User: The target is a copper chaperone/mercuric ion binding protein from Actinomycetota.

Target sequence: MTTTTCSVPEVSCETCKNAIEGAVGQVAGVAAVEVDVPAKTVTVRHDDRVGPDQLVEVIEDQGYDVAGHR

Starting nanobody, numbered sequentially along the chain: EVQLVESGGGLVQPGGSLRLSCAASGFTSVLHLMSWVRQAPGKGLEWVATINVRRGTTDYVDSVKGRFTISRDNAKKSLYLQMNSLRAEDTAVYYCAKSMRAIGELYFAYRGQGTLVTVSS

Modelled complex:
């Protein structure tokens, strides 16, 4: 299990958080996802099937810029 | 200083066509989800169409399906709305917008000044 944290400066509300969590949570190999609205982060716990670039693309599909990940 | 500038509006007869353009500047990253919205006189904003830039997938409000086509020029970062079979109820100021999904709604982070479309006999 690996944890990837994405910086998403545009996330600003609970309904924004829920849309991102819903989309990321549908990715095969994702075990948990949490959006921290005050911190502007999306934290994803996932296995080796999931790459960081895939997570970035899923978040971008919701319209949000991803400033980076670690 | 992000800017979106709409153009291509005008006066057109019912049944006619117009093509709206949107030029984007000042963005440091790719705009991932782009929309057209409109505001008829005395009404609120109505979502018209959205395109996912990377995937090319599109969605439309029911009242314009089959008549309007949203598209993007990948090289020029320009957004277009081809409007065919125009009706009087399509009269509105049209805006392009950078948009983001949220549960129960679509948010518009940036929009331009708008371009007026008048459909009248």
């Amino acid at each position: 299990m690996t944890t990837t944290t994405c910086s998403v400066p545009e996330v600003s509300c609970e309904t924004c958080k829920n849309a991102i969590e819903g989309a990321v949570g549908q990715v095969a190999g994702v075990a948990a996802v949490e959006v921290d609205v005050p911190a502007k982060t999306v934290t994803v716990r996932h296995d080796d099937r999931v790459g960081p670039d895939q997570l970035v693309e899923v978040i971008e599909d919701q319209g949000y810029d991803v400033a980076g990940h670690r | 200083e992000v800017q979106l500038v709409e153009s291509g509006g005008g006066l057109v007869q019912p049944g006619g066509s117009l093509r709206l353009s949107c030029a984007a500047s000042g963005f440091t990253s790719v705009l991932h989800l782009m929309s057209w919205v409109r505001q008829a006189p005395g009404k609120g904003l109505e979502w018209v169409a959205t395109i996912n830039v990377r995937r090319g997938t599109t969605d439309y409000v029911d009242s314009v399906k089959g008549r309007f086509t949203i598209s993007r020029d990948n090289a020029k970062k320009s957004l277009y709305l081809q409007m065919n079979s125009l009706r009087a109820e399509d009269t509105a100021v049209y805006y392009c917008a950078k948009s983001m999904r949220a549960i129960g709604e679509l948010y518009f982070a940036y929009r331009g000044q708008g371009t007026l479309v008048t459909v009248s006999s």

Reply: Every structure and outcome here is a computed prediction, not an experimental measurement.

User: The first variant is Arg55Gly+Ala102Leu. In the starting binder, our baseline, Arg55 in CDR2 forms a salt bridge with target Asp61, and Ala102 in CDR3 rests against target Thr15 and Cys16. Does this pair undermine the predicted binding?

Reply: Yes, it is predicted to undermine it severely. No reliable pose emerges, so the new contacts are unknown. Losing a charge pair and crowding a helix are both plausible causes, but this variant cannot separate them.

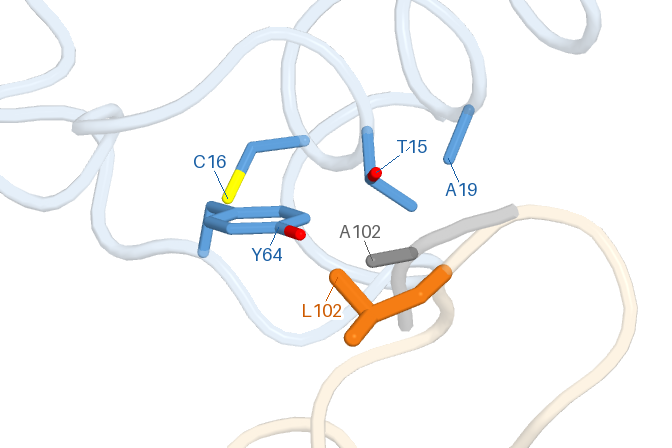
Ala102Leu is shown with the old side chain in gray, the new one in orange, and target Thr15, Cys16, Ala19 and Tyr64 in blue. Here and below, any dashes link polar atoms that lie close in one sampled model; some don't hold up in repeat predictions, and the text doesn't count them.

User: Met100Trp replaces a CDR3 methionine that lies against target Glu10, Gly63 and Tyr64. Is this variant expected to be a poorer binder than the baseline?

Reply: Yes, a poorer binder in the prediction, with uncertain placement. A flexible methionine can probably follow this loop surface in a way that a broad, rigid indole cannot.

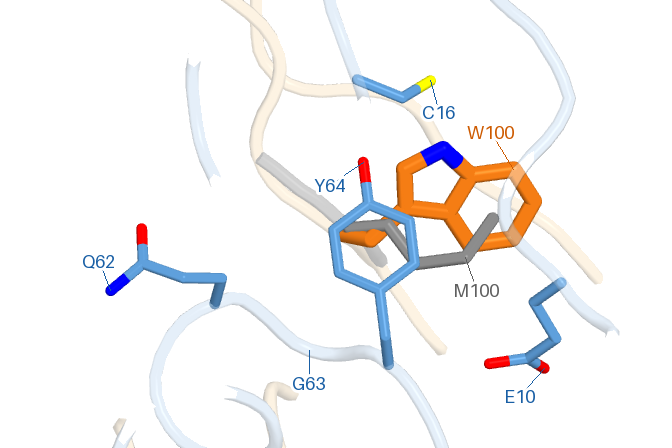
Met100Trp is shown with target Glu10, Cys16, Gln62, Gly63 and Tyr64.

User: In which direction does Arg55His, at the salt bridge to target Asp61, push modelled binding?

Reply: Nowhere; predicted binding stays about level, and the baseline is kept. His55 hydrogen-bonds to Asp61, while binder Arg54 loses its hydrogen bond to the backbone of target Glu57. A polar partner for Asp61 may be enough here, even without a full charge.

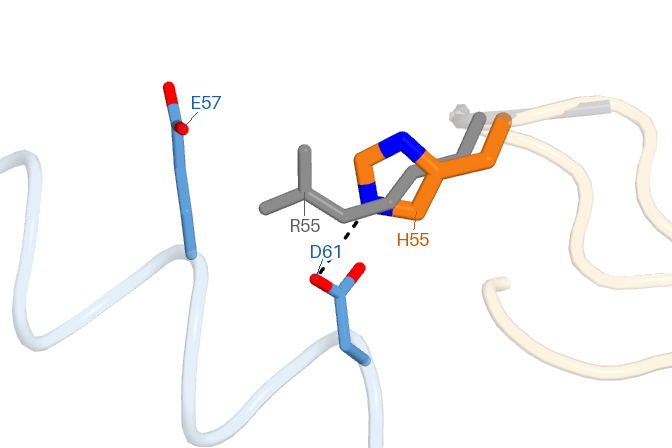
Arg55His is shown with target Glu57 and Asp61.

User: Arg55Tyr+Ser99Asn changes that same arginine and a CDR3 serine that only grazes target Gly63. What is the expected outcome?

Reply: Binding is likely much impaired relative to the baseline, and no pose is trustworthy. Tyrosine may be too bulky to serve Asp61 as histidine does, or asparagine may disturb CDR3.

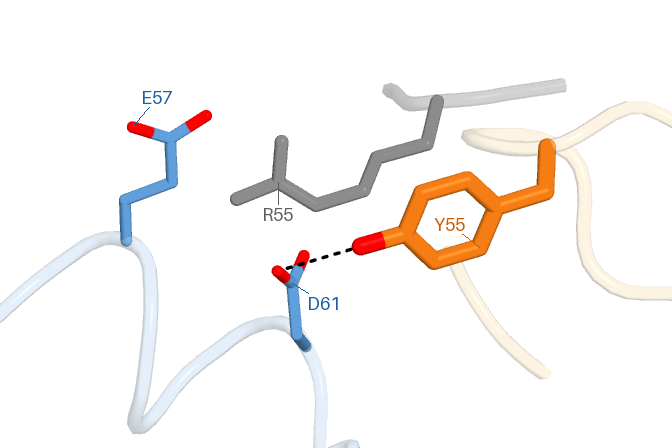
Arg55Tyr is shown with target Glu57 and Asp61.

User: Arg55Asn+Ala102Trp alters the partner of target Asp61 and the alanine against target Thr15 and Cys16. True or false: it is predicted to outperform the baseline.

Reply: False, it is predicted to underperform. Its contacts cannot be assigned, but asparagine may fall short of Asp61, and tryptophan may not fit where a methyl group sits.

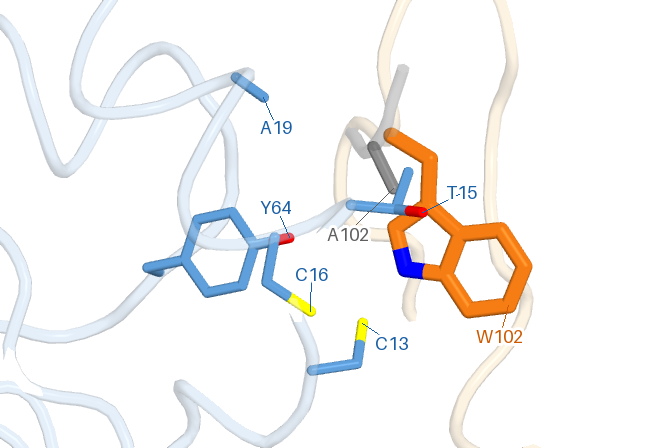
Ala102Trp is shown with target Cys13, Thr15, Cys16, Ala19 and Tyr64.

User: Would Ser99Gly, at the serine that brushes target Gly63, tighten or loosen the modelled grip?

Reply: Loosen it, by a large predicted margin, leaving no dependable pose. So faint a contact does not explain the loss. Glycine frees the backbone, which may make CDR3 less able to hold its shape.

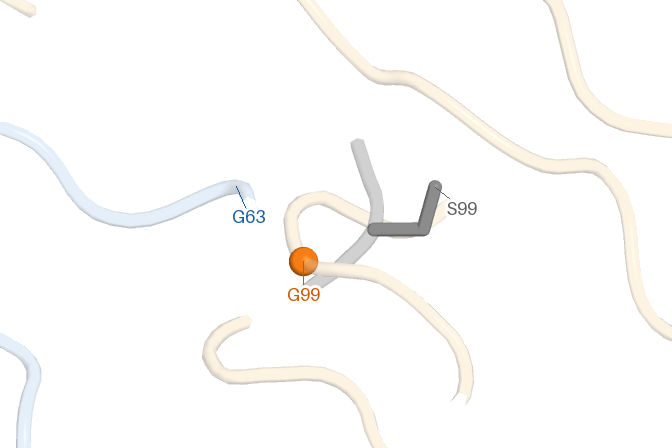
Ser99Gly is shown with target Gly63.

User: Lys98Glu changes a CDR3 lysine that forms a salt bridge with target Glu10 and a hydrogen bond to the backbone of target Gly63. Does it undermine what the baseline does well?

Reply: Yes, predicted binding falls sharply, and the complex is unresolved. Reversing the charge probably turns attraction to Glu10 into repulsion, and a carboxylate cannot donate the hydrogen bond.

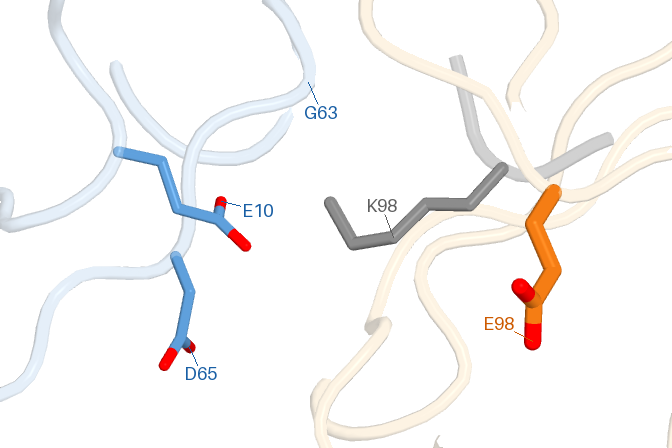
Lys98Glu is shown with target Glu10, Gly63 and Asp65.

User: Consider Ser29Ala+Arg54Val. Ser29 in CDR1 hardly reaches target Asp65. Arg54 in CDR2 lies along target Glu57, hydrogen-bonds to its backbone and forms salt bridges with target Glu60 and Asp61. Is this a poorer predicted binder?

Reply: Yes, it is computed to be poorer, with no clear docking position. I suspect the lost arginine, since valine offers this acidic helix neither reach nor charge, though the two changes are not separated.

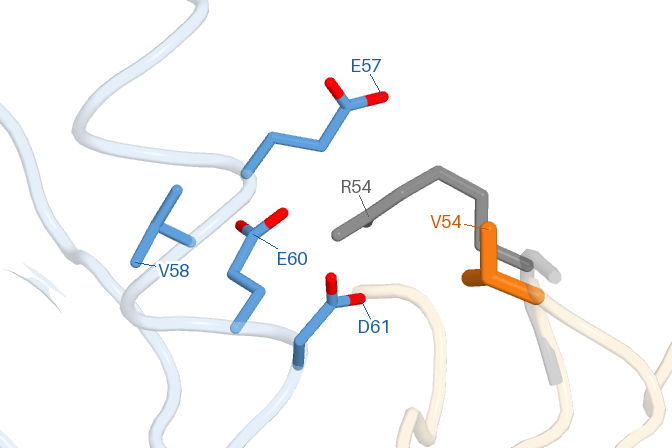
Arg54Val is shown with target Glu57, Val58, Glu60 and Asp61.

User: Which way does Arg54Tyr alone, replacing those contacts with target Glu57, Glu60 and Asp61, push predicted binding?

Reply: Steeply downward in the prediction, and the new contacts are uncertain. Tyrosine is long and can donate a hydrogen bond, but it is neutral, which suggests that arginine's charged tip matters among these carboxylates.

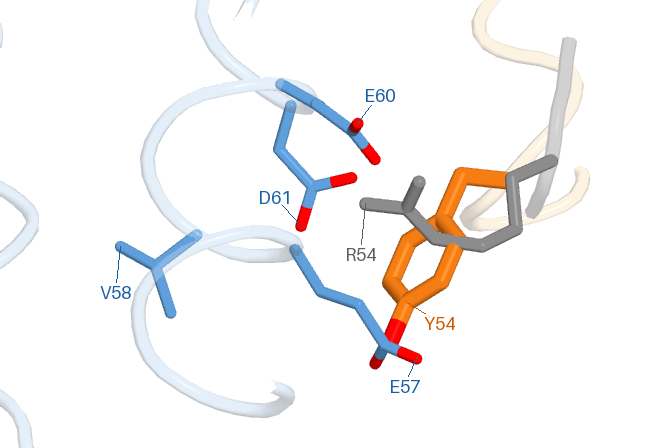
Arg54Tyr, laid onto the baseline's pose, is shown with target Glu57, Val58, Glu60 and Asp61.

User: Met100Ser+Ala102Asn changes the methionine against target Glu10, Gly63 and Tyr64 and the alanine against target Thr15 and Cys16. How is it expected to compare?

Reply: Binding is likely far weaker than the baseline's, and the prediction settles on no firm pose. Both changes put polar groups at packing positions, and serine covers much less surface than methionine. Either could be costly.

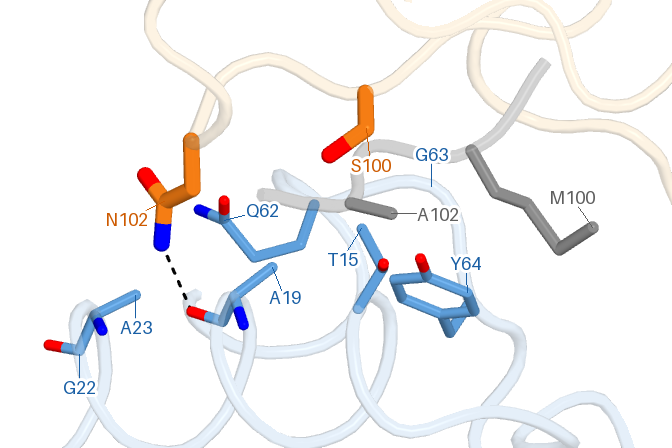
Met100Ser+Ala102Asn is shown with target residues including Thr15, Ala19, Gln62, Gly63 and Tyr64.

User: Arg54Leu+Met100Leu replaces the arginine on the target's acidic helix and the methionine beside target Tyr64. True or false: it would beat the baseline in predicted binding.

Reply: False, it is expected to bind less well, and its placement is unreliable. Leucine cannot form the salt bridges of Arg54, which may account for the loss. Whether Leu100 alone is tolerated remains open.

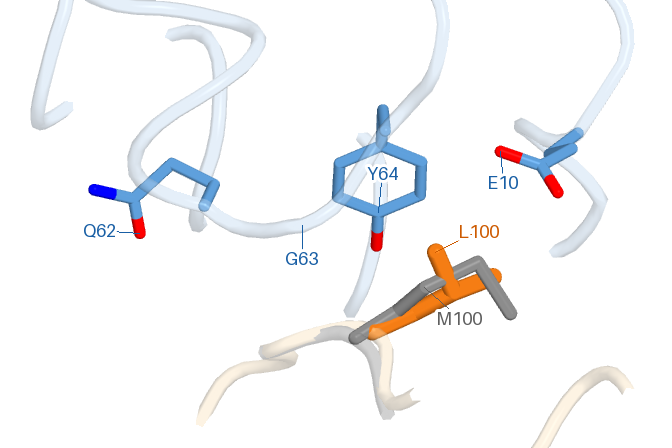
Met100Leu is shown with target Glu10, Gln62, Gly63 and Tyr64.

User: Would Arg55Gly by itself, removing a side chain paired with target Asp61, tighten or loosen the expected grip?

Reply: Loosen it, the prediction says, without giving a credible pose. Unlike arginine or histidine, glycine has no side chain to offer Asp61. The loss is smaller than with Arg55Gly+Ala102Leu, suggesting that Leu102 adds harm in that pair.

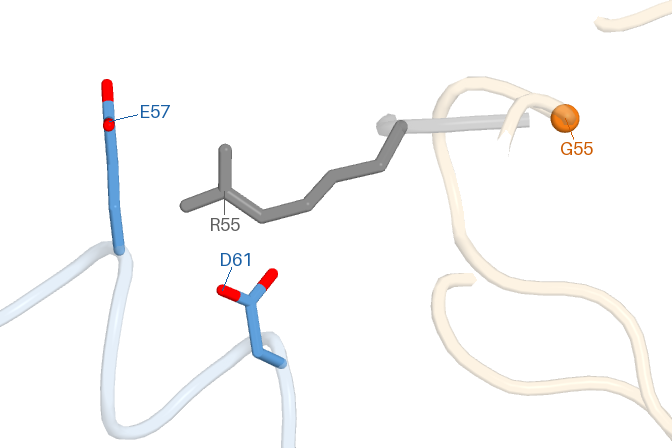
Arg55Gly, laid onto the baseline's pose, is shown with target Glu57 and Asp61.

User: Ile103Gly changes a CDR3 isoleucine that leans on target Asn18 and Ala19 and shares a backbone-to-backbone hydrogen bond with target Thr15. Does it undermine what the baseline does well?

Reply: No, it builds on it: predicted binding improves, and this variant becomes the baseline. Gly103 keeps the backbone bond and gives up the packing. Fewer contacts do not explain a gain, but a branched, nonpolar side chain may sit awkwardly beside polar Asn18.

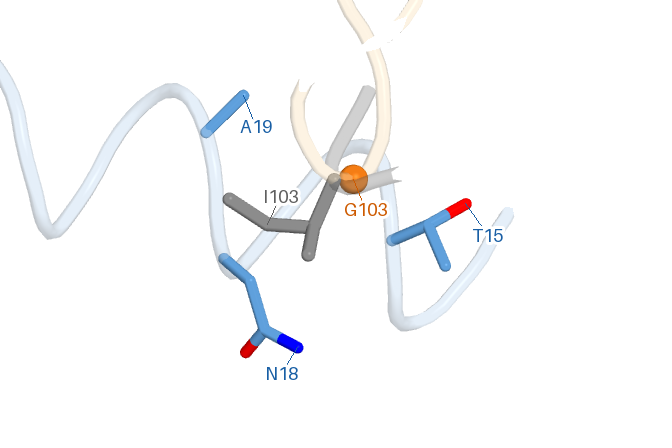
Ile103Gly is shown with target Thr15, Asn18 and Ala19.

User: Met100His+Ala102Tyr puts rings where methionine meets target Glu10, Gly63 and Tyr64 and alanine meets target Thr15 and Cys16. Is it a poorer predicted binder than the new baseline?

Reply: Yes, it is predicted to be far poorer, with no well-defined complex. Histidine may lack methionine's pliable fit, and tyrosine may crowd the helix, but neither can be singled out.

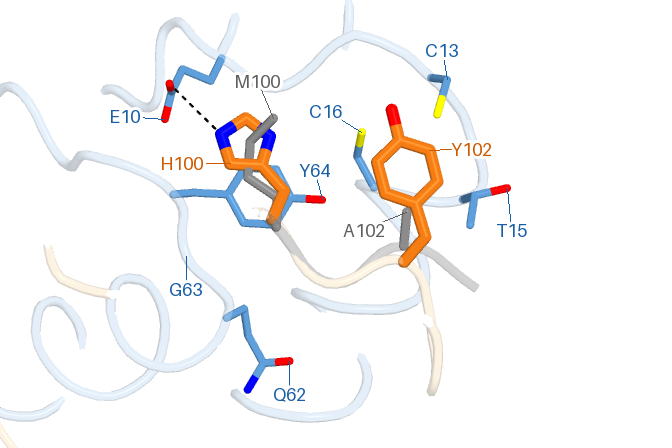
Met100His+Ala102Tyr is shown with target residues including Glu10, Thr15, Cys16, Gly63 and Tyr64.

User: Ser99Ala+Gly103Glu changes the serine skimming target Gly63 and the glycine bonded to the backbone of target Thr15. In which direction does it push modelled binding?

Reply: Upward, according to the prediction, and both changes join the baseline. Ala99 still only skims Gly63. Glu103 keeps the backbone bond, settles against Thr15 and target Asn18, and hydrogen-bonds to Asn18. Binder Tyr107 also gains a hydrogen bond to Thr15 and contact with target Cys16. A polar partner for Asn18 is a plausible benefit, though alanine may also help by steadying the loop.

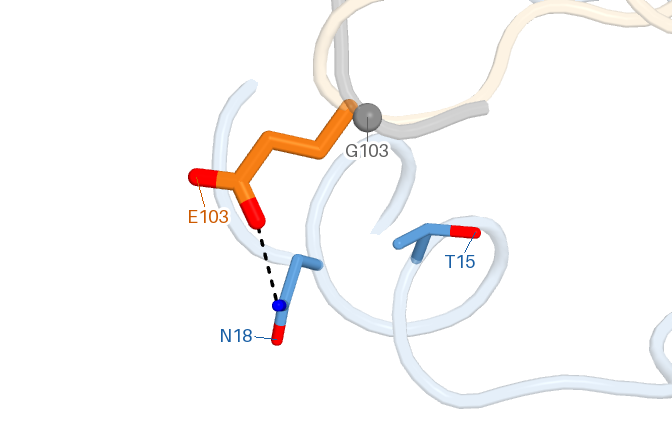
Gly103Glu is shown with target Thr15 and Asn18.

User: Val30Ser replaces a CDR1 valine in marginal contact with target Asp65. What outcome is expected?

Reply: Binding is likely improved relative to the baseline, so Ser30 is carried forward. It makes fuller contact with Asp65, although no hydrogen bond is predicted. A small polar side chain is probably an easier neighbor for a carboxylate than valine is.

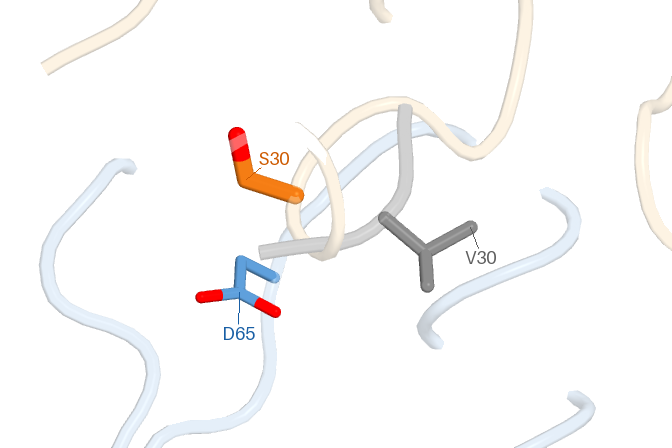
Val30Ser is shown with target Asp65.

User: Arg54Lys+Ala99Asn changes the arginine engaging target Glu57, Glu60 and Asp61 and the alanine lightly touching target Gln62 and Gly63. True or false: it is expected to outperform the baseline.

Reply: False, it is predicted to fall far short, and its pose is uncertain. Lysine keeps the charge but lacks arginine's broad array of hydrogen-bond donors. However, Asn99 also appears in an earlier large loss, so either change could be responsible.

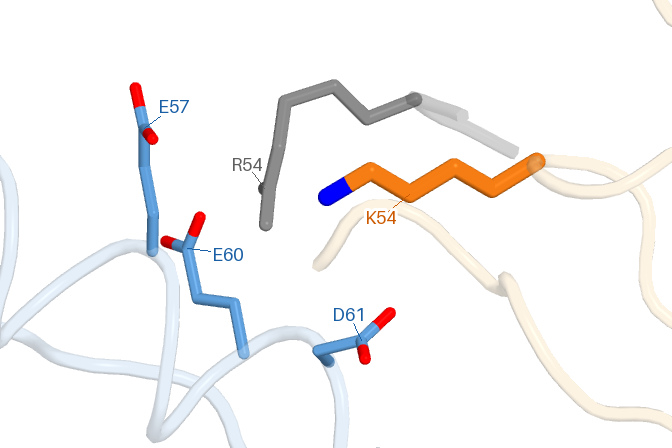
Arg54Lys is shown with target Glu57, Glu60 and Asp61.

User: Which design ranks best overall?

Reply: The one carrying Val30Ser+Ser99Ala+Ile103Glu relative to the start. It is predicted to bind far better than the starting nanobody, with a confidently modelled interface.

Its sequence: EVQLVESGGGLVQPGGSLRLSCAASGFTSSLHLMSWVRQAPGKGLEWVATINVRRGTTDYVDSVKGRFTISRDNAKKSLYLQMNSLRAEDTAVYYCAKAMRAEGELYFAYRGQGTLVTVSS

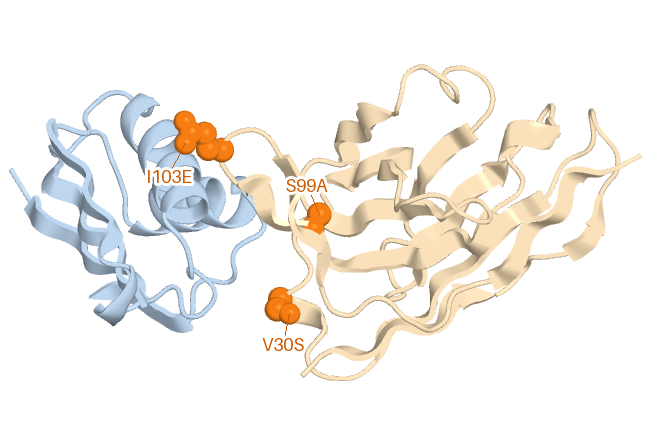
The whole final complex is shown with the target in pale blue, the binder in pale orange and the side chains that differ from the start as orange spheres.

User: What does this target want from a binder?

Reply: The predictions favor positive charge facing the target's acidic residues: binder Arg54 against Glu57, Glu60 and Asp61, and binder Lys98 against Glu10. Target Asp61 is also held by binder Asn52 and Arg55, and histidine serves about as well at 55.

They favor keeping the binder's flexible Met100 against target Glu10, Gly63 and Tyr64, and its small Ala102 against target Thr15 and Cys16, although position 102 changes only in pairs. Binder His32, Leu33 and Arg101 add contacts along target residues 60 to 65, but no variant probes them.

Elsewhere they favor polar neighbors for polar residues, with binder Ser30 beside target Asp65 and binder Glu103 beside target Asn18, the latter together with Ala99 and with the backbone bond to target Thr15 preserved. In the binder, they argue against a negative charge at 98, a neutral residue at 54, glycine at 55 or 99 and tryptophan at 100, and less certainly against asparagine at 99 or larger side chains at 102.